User: Which surface of this bacterial seryl-tRNA synthetase-like protein does the antibody Fv cover?
Target: MENNDRMKWEIVEHLGTISESKNHWTREVNIVSWNGREPKLDIRSWDPTHERMDRGSGTFTNEEAKTLSRILNEYYGGANK
Starting Fv: VH: QVQLVQSGAEVKKPGSSVKVSCKASGGSIFKKAISWVRQAPGQGLEWMGWILPVKDITNYAQKFQGRVIITADESSNTAYMELNSLKSEDTAVYYCAKAKEVTYTGGTPRVNLIFDIWGQGTMVTVSS VL: DIVLTQTPLSLPVSLGDQASISCRSSQSVVGSNGITYLHWYLQKPGQSPKLLIYKLSRRASGVPDRFSGSGSGTDFTLKISRVEAEDLGVYFCSQDTKSQTATFGAGTKLELK

Advisor: Mainly the stretch from W9 to H14, where CDR-H3 pairs backbone to backbone, along with H24, T26 and the loop from P48 to E51. The light chain sits around E13. Binder residues carry H: or L:, target residues have no prefix, and numbering is sequential along each chain. All structures and binding changes here are computational predictions, not observations.

User: Would swapping the starting design for H:E101->H + H:Y104->M + H:G107->K improve our hit?

Advisor: No, a large setback is predicted. This CDR-H3 mutant has no reliable pose. Originally H:E101 hydrogen-bonds to the H14 backbone despite lying near the like-charged E13, H:Y104 pairs with the I11 backbone and touches H50, and H:G107 only grazes the target. No one substitution can be blamed.

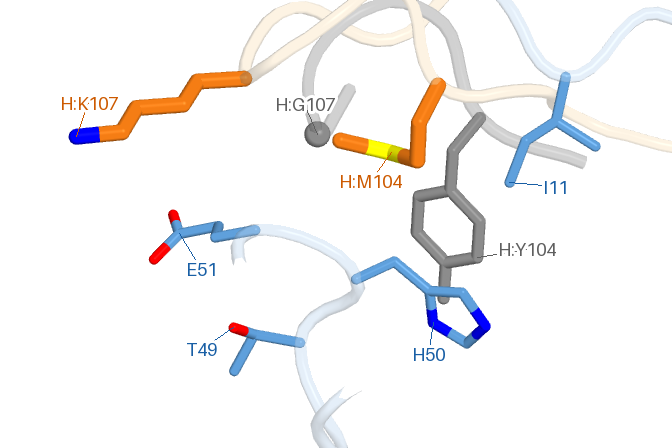
H:Y104->M and H:G107->K, with old side chains gray, new ones orange, and target residues I11, T49, H50 and E51 blue. Only one of the repeated predictions is pictured each time, with dashes for its possible hydrogen bonds; the text follows the consensus of the predictions, so the two can differ.

User: Is H:G107->D + L:R58->K harmful or helpful to the complex?

Advisor: Very harmful, by prediction. Again no dependable pose emerges. Aspartate brings negative charge near E51, and lysine replaces a CDR-L2 arginine salt-bridged to E13; either could be responsible.

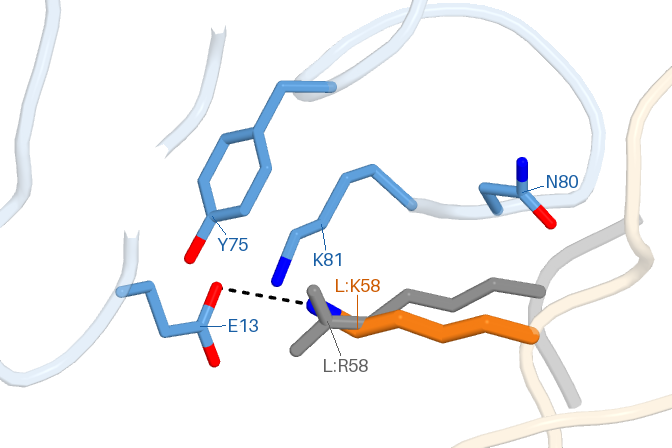
L:R58->K with target residues E13, Y75, N80 and K81.

User: Would H:T105->L hurt the binder's grip?

Advisor: No, it is predicted to improve it. Leucine rests against E10 as threonine did, perhaps covering the nonpolar part of that side chain better. Nearby, H:T103 gains contact with V12, H:Y104 settles against I11, and H:K100 forms a salt bridge with the target's E74. This becomes the working design.

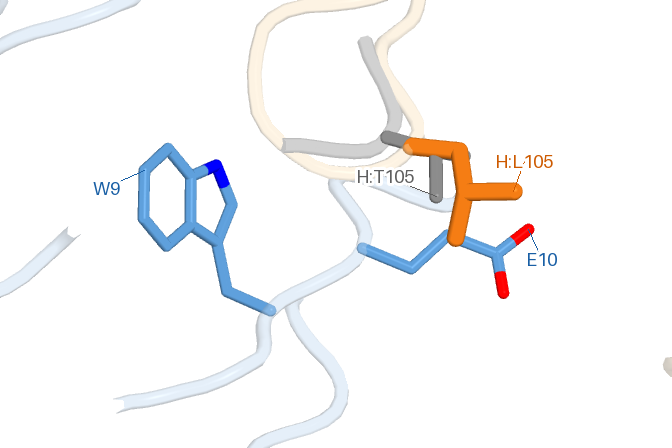
H:T105->L with target residues W9 and E10.

User: Would you expect H:V54->S + H:T103->V + H:G106->Q to loosen the hold?

Advisor: No, the modelled hold tightens. H:Q106 keeps glycine's backbone pairing with W9, adds a side-chain hydrogen bond to that backbone, and lies against K8 and W9. H:V103 covers I11, V12 and E13 as threonine did, while H:S54 in CDR-H2 largely gives up P48. Elsewhere, H:F30 meets H24, L:N33 slips off V12, and H:K31 trades its E20 salt bridge for hydrogen bonds to T26 and the W46 backbone. The credit can't be divided, and all three carry forward.

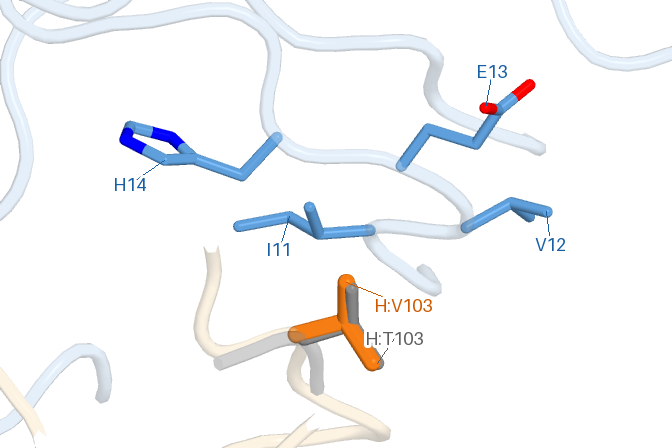
H:T103->V with target residues I11, V12, E13 and H14.

User: Would H:V103->I + H:Y104->F + L:R58->I be an upgrade on the working design?

Advisor: No, it is a major predicted setback, with no trustworthy pose. Phenylalanine lacks the hydroxyl for H:Y104's hydrogen bond to H50, L:I58 cannot salt-bridge to E13, and H:I103 adds bulk against the strand. Which matters most is unresolved.

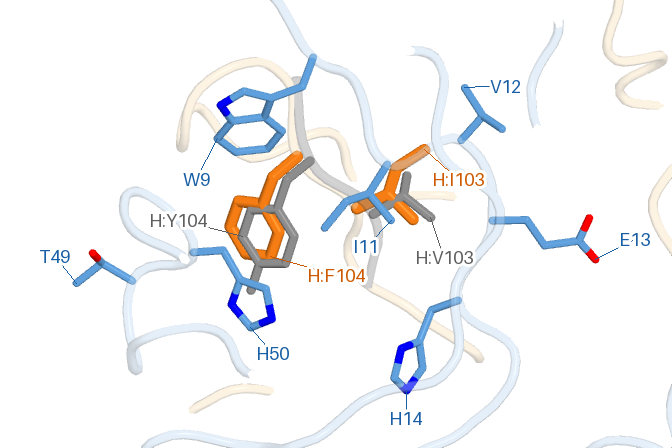
H:Y104->F and H:V103->I with target residues W9, I11, V12, E13, H14 and H50.

User: Does H:G107->F + L:A60->P harm or help?

Advisor: It helps, in the prediction. Where glycine barely reached, phenylalanine lies against W9 and E51, plausibly supplying an aromatic partner for the tryptophan. L:P60 in CDR-L2 only brushes the target's E74, like alanine, but framework residue L:Y54 now hydrogen-bonds to that glutamate. H:V103 gains H14, while H:Y104 loses its W9 contact and its hydrogen bond to H50. Both substitutions join the working design, their shares unknown.

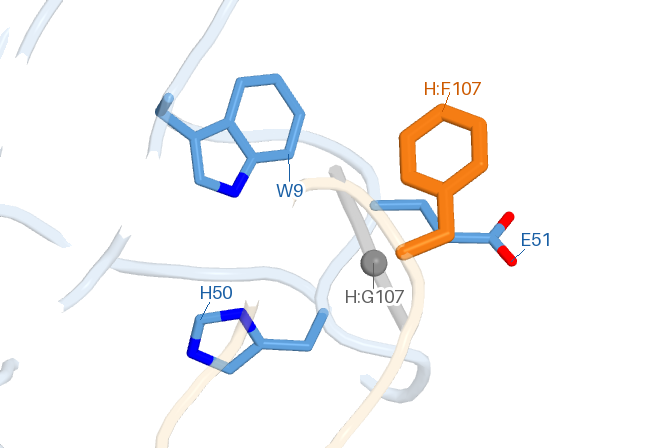
H:G107->F with target residues W9, H50 and E51.

User: Would H:K31->Y hurt the grip?

Advisor: Yes, predicted binding weakens greatly. This CDR-H1 lysine hydrogen-bonds to T26 and to the backbones of H24, W46 and D47. Tyrosine touches E20, H24 and P48 but makes none of those bonds. The site probably needs an ammonium group that can serve several oxygens at once, so the lysine stays.

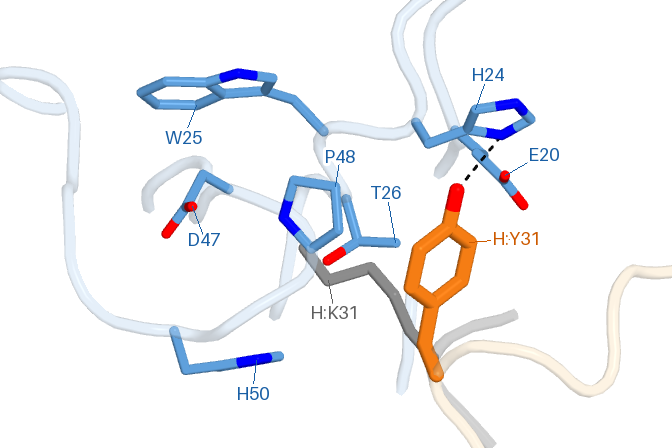
H:K31->Y with target residues E20, H24, T26, D47 and P48.

User: Should H:S28->R + L:N33->D + L:R58->K loosen the hold?

Advisor: Yes, it is expected to loosen. H:R28 in CDR-H1 reaches E20, which serine only skimmed, but forms no salt bridge. L:D33 in CDR-L1 loses a faint touch on V12. L:K58 fails to keep arginine's salt bridge with E13, and L:I35 leaves E13 too. That suggests charge alone is insufficient at L:58, though the substitution isn't isolated.

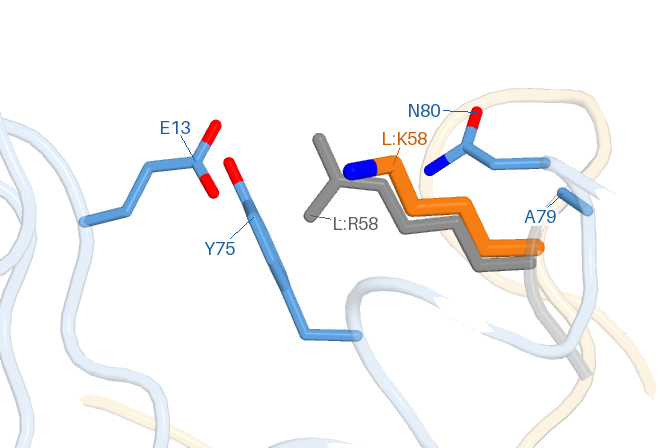
L:R58->K with target residues E13, Y75, A79 and N80.

User: Would switching to H:F107->H improve our hit?

Advisor: No, it is predicted to be a lateral change. Histidine keeps the W9 and E51 contacts and adds a hydrogen bond to the E51 backbone, while H:V103 loses H14. Either flat ring seems to serve, and the working design keeps phenylalanine.

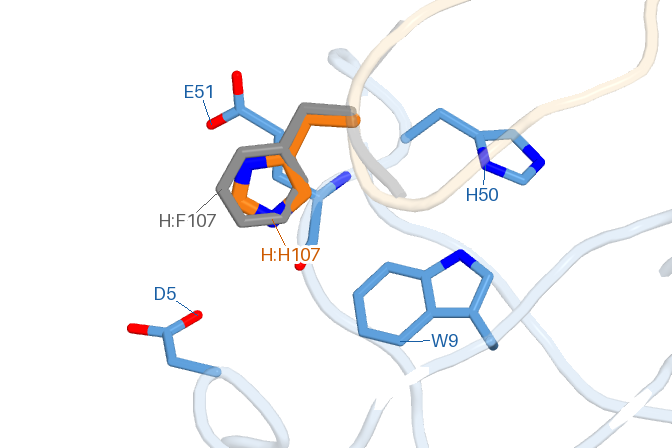
H:F107->H with target residues D5, W9, H50 and E51.

User: Is H:F30->W + L:R59->G harmful or helpful?

Advisor: Neither; the computed effect is roughly neutral. In CDR-H1, tryptophan stays against H24 and exchanges phenylalanine's packing with P48 for a hydrogen bond to its backbone. L:R59 in CDR-L2 only skirted the target's E74 and A79, so glycine probably sacrifices little. Neither is adopted.

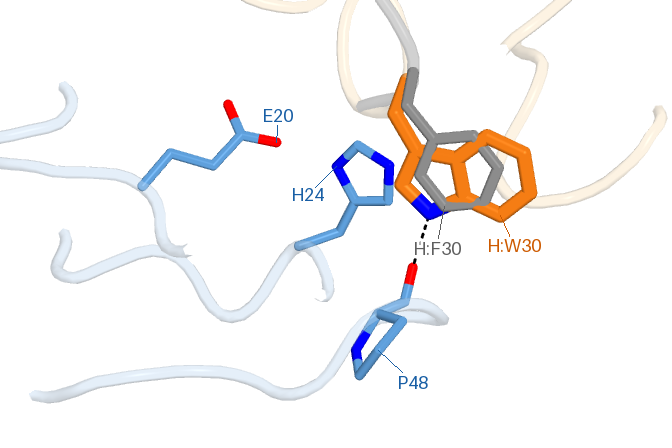
H:F30->W with target residues E20, H24 and P48.

User: Would H:V102->R + L:R59->K hurt the binder's grip?

Advisor: Yes, severely, according to the prediction. No credible pose remains. H:V102 hardly touched H14 and L:R59 was peripheral, so the old contacts don't explain it. A bulky arginine might disturb CDR-H3, but that is conjecture.

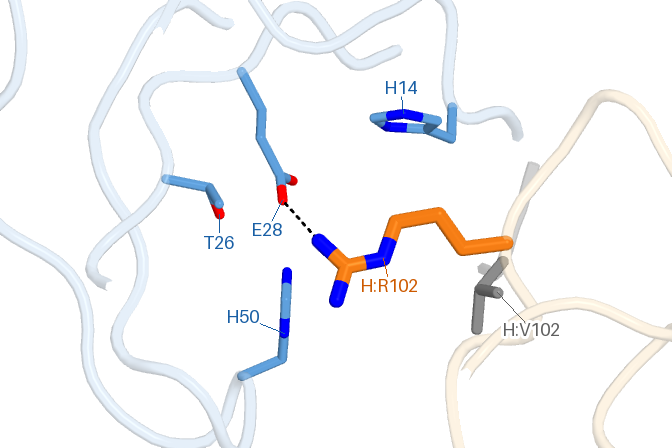
H:V102->R with target residues H14, T26, E28 and H50.

User: Would you expect H:F30->K + H:S54->R to loosen the hold?

Advisor: Yes, the modelled hold loosens sharply. H:R54 gains a hydrogen bond to the P48 backbone, but H:K30 makes no lasting contact where phenylalanine lay against H24 and P48. Next door, H:K31 loses its bonds to W46 and D47. The ring may help position that lysine, although the new arginine could also be disruptive.

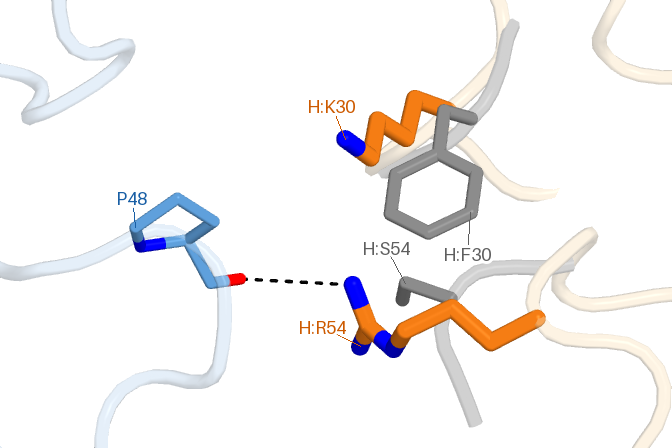
H:S54->R and H:F30->K near target residue P48, with the old binder laid onto the new pose.

User: Would trading the working design for H:Y104->A + H:L105->F + H:F107->L be an improvement?

Advisor: No, the prediction is a large step back. H:A104 still touches H50 but loses I11, backbone pairing included. H:F105 stays against E10, while H:L107 lets go of W9 and E51. H:Q106 and H:E101 also lose hydrogen bonds to the W9 and H14 backbones. Together, these substitutions appear to peel CDR-H3 off the strand.

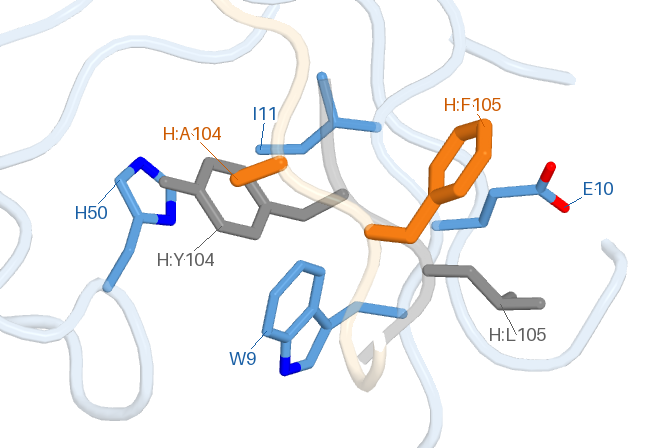
H:Y104->A and H:L105->F with target residues W9, E10, I11 and H50.

User: Does L:N33->V + L:K55->Y + L:R58->N harm or help the complex?

Advisor: It is predicted to do great harm, leaving no convincing pose. L:N33 had only a glancing contact with V12, but L:K55 and L:R58 in CDR-L2 both salt-bridged to E13. Neutral replacements would strip that carboxylate of its partners, the likeliest explanation.

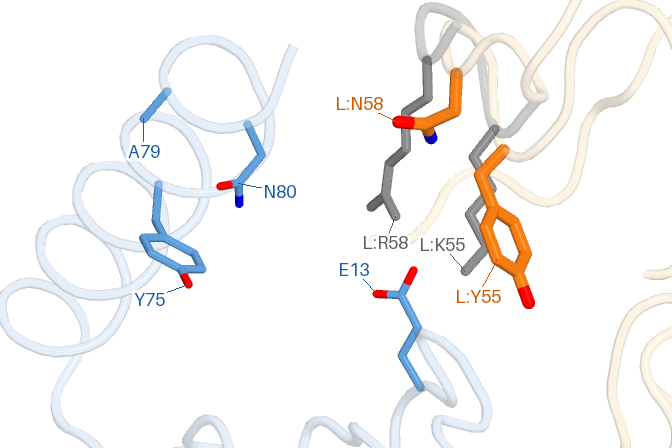
L:R58->N and L:K55->Y with target residues E13, Y75, A79 and N80.

User: Would H:L105->R hurt the grip?

Advisor: Yes, predicted binding is much weaker. Although E10 is acidic, arginine makes no salt bridge with it, abandoning leucine's contact and merely brushing W9. H:V103 also loses H14, H:K31 its packing with H24, and H:K55 its packing with T49. Close nonpolar contact seems to matter more here than opposite charge.

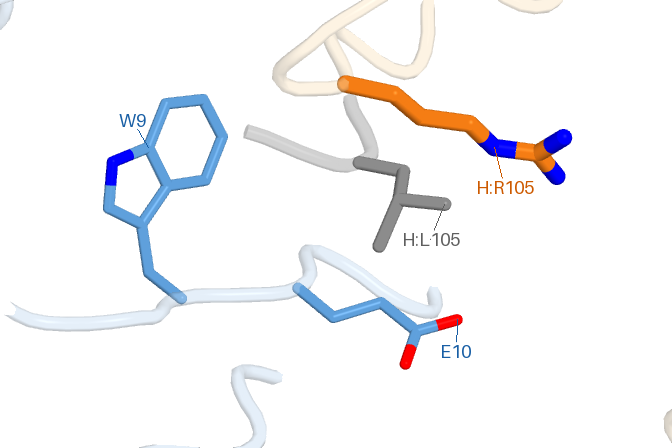
H:L105->R with target residues W9 and E10.

User: Which design comes out best overall?

Advisor: The working design, with H:V54->S + H:T103->V + H:T105->L + H:G106->Q + H:G107->F + L:A60->P. It is predicted to bind far better than the start, with a confidently modelled interface.
Final Fv: VH: QVQLVQSGAEVKKPGSSVKVSCKASGGSIFKKAISWVRQAPGQGLEWMGWILPSKDITNYAQKFQGRVIITADESSNTAYMELNSLKSEDTAVYYCAKAKEVVYLQFTPRVNLIFDIWGQGTMVTVSS VL: DIVLTQTPLSLPVSLGDQASISCRSSQSVVGSNGITYLHWYLQKPGQSPKLLIYKLSRRPSGVPDRFSGSGSGTDFTLKISRVEAEDLGVYFCSQDTKSQTATFGAGTKLELK

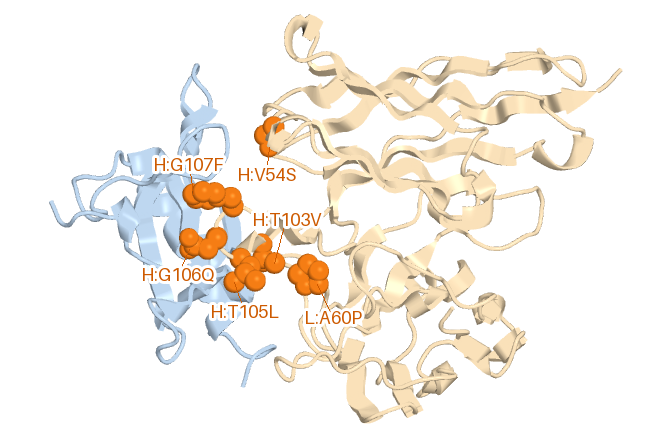
The whole final complex, with the target pale blue, the binder pale orange, and side chains that differ from the start as orange spheres.

User: What does this target want from a binder?

Advisor: The predictions favor a CDR-H3 laid along W9 to H14, with backbone pairing at H:Y104 and H:Q106. They favor leucine at H:105 against E10 and a flat ring, phenylalanine or histidine, at H:107 against W9. Valine at H:103 and glutamine at H:106 fit well, though they arrive in the same mutant.

On the flanks, they favor lysine at H:31 for its hydrogen bonds around T26, an aromatic at H:30 against H24, and L:K55 and L:R58 around E13. H:K55 pairs with E51, and the target's E74 is met by H:K100, L:Y54 and L:S61.

They disfavor tyrosine at H:31 and arginine at H:105. Every mutant replacing H:Y104 or L:R58 also fares worse, though always alongside other substitutions. Despite the many glutamates on this surface, adding positive charge is no shortcut to better predicted binding.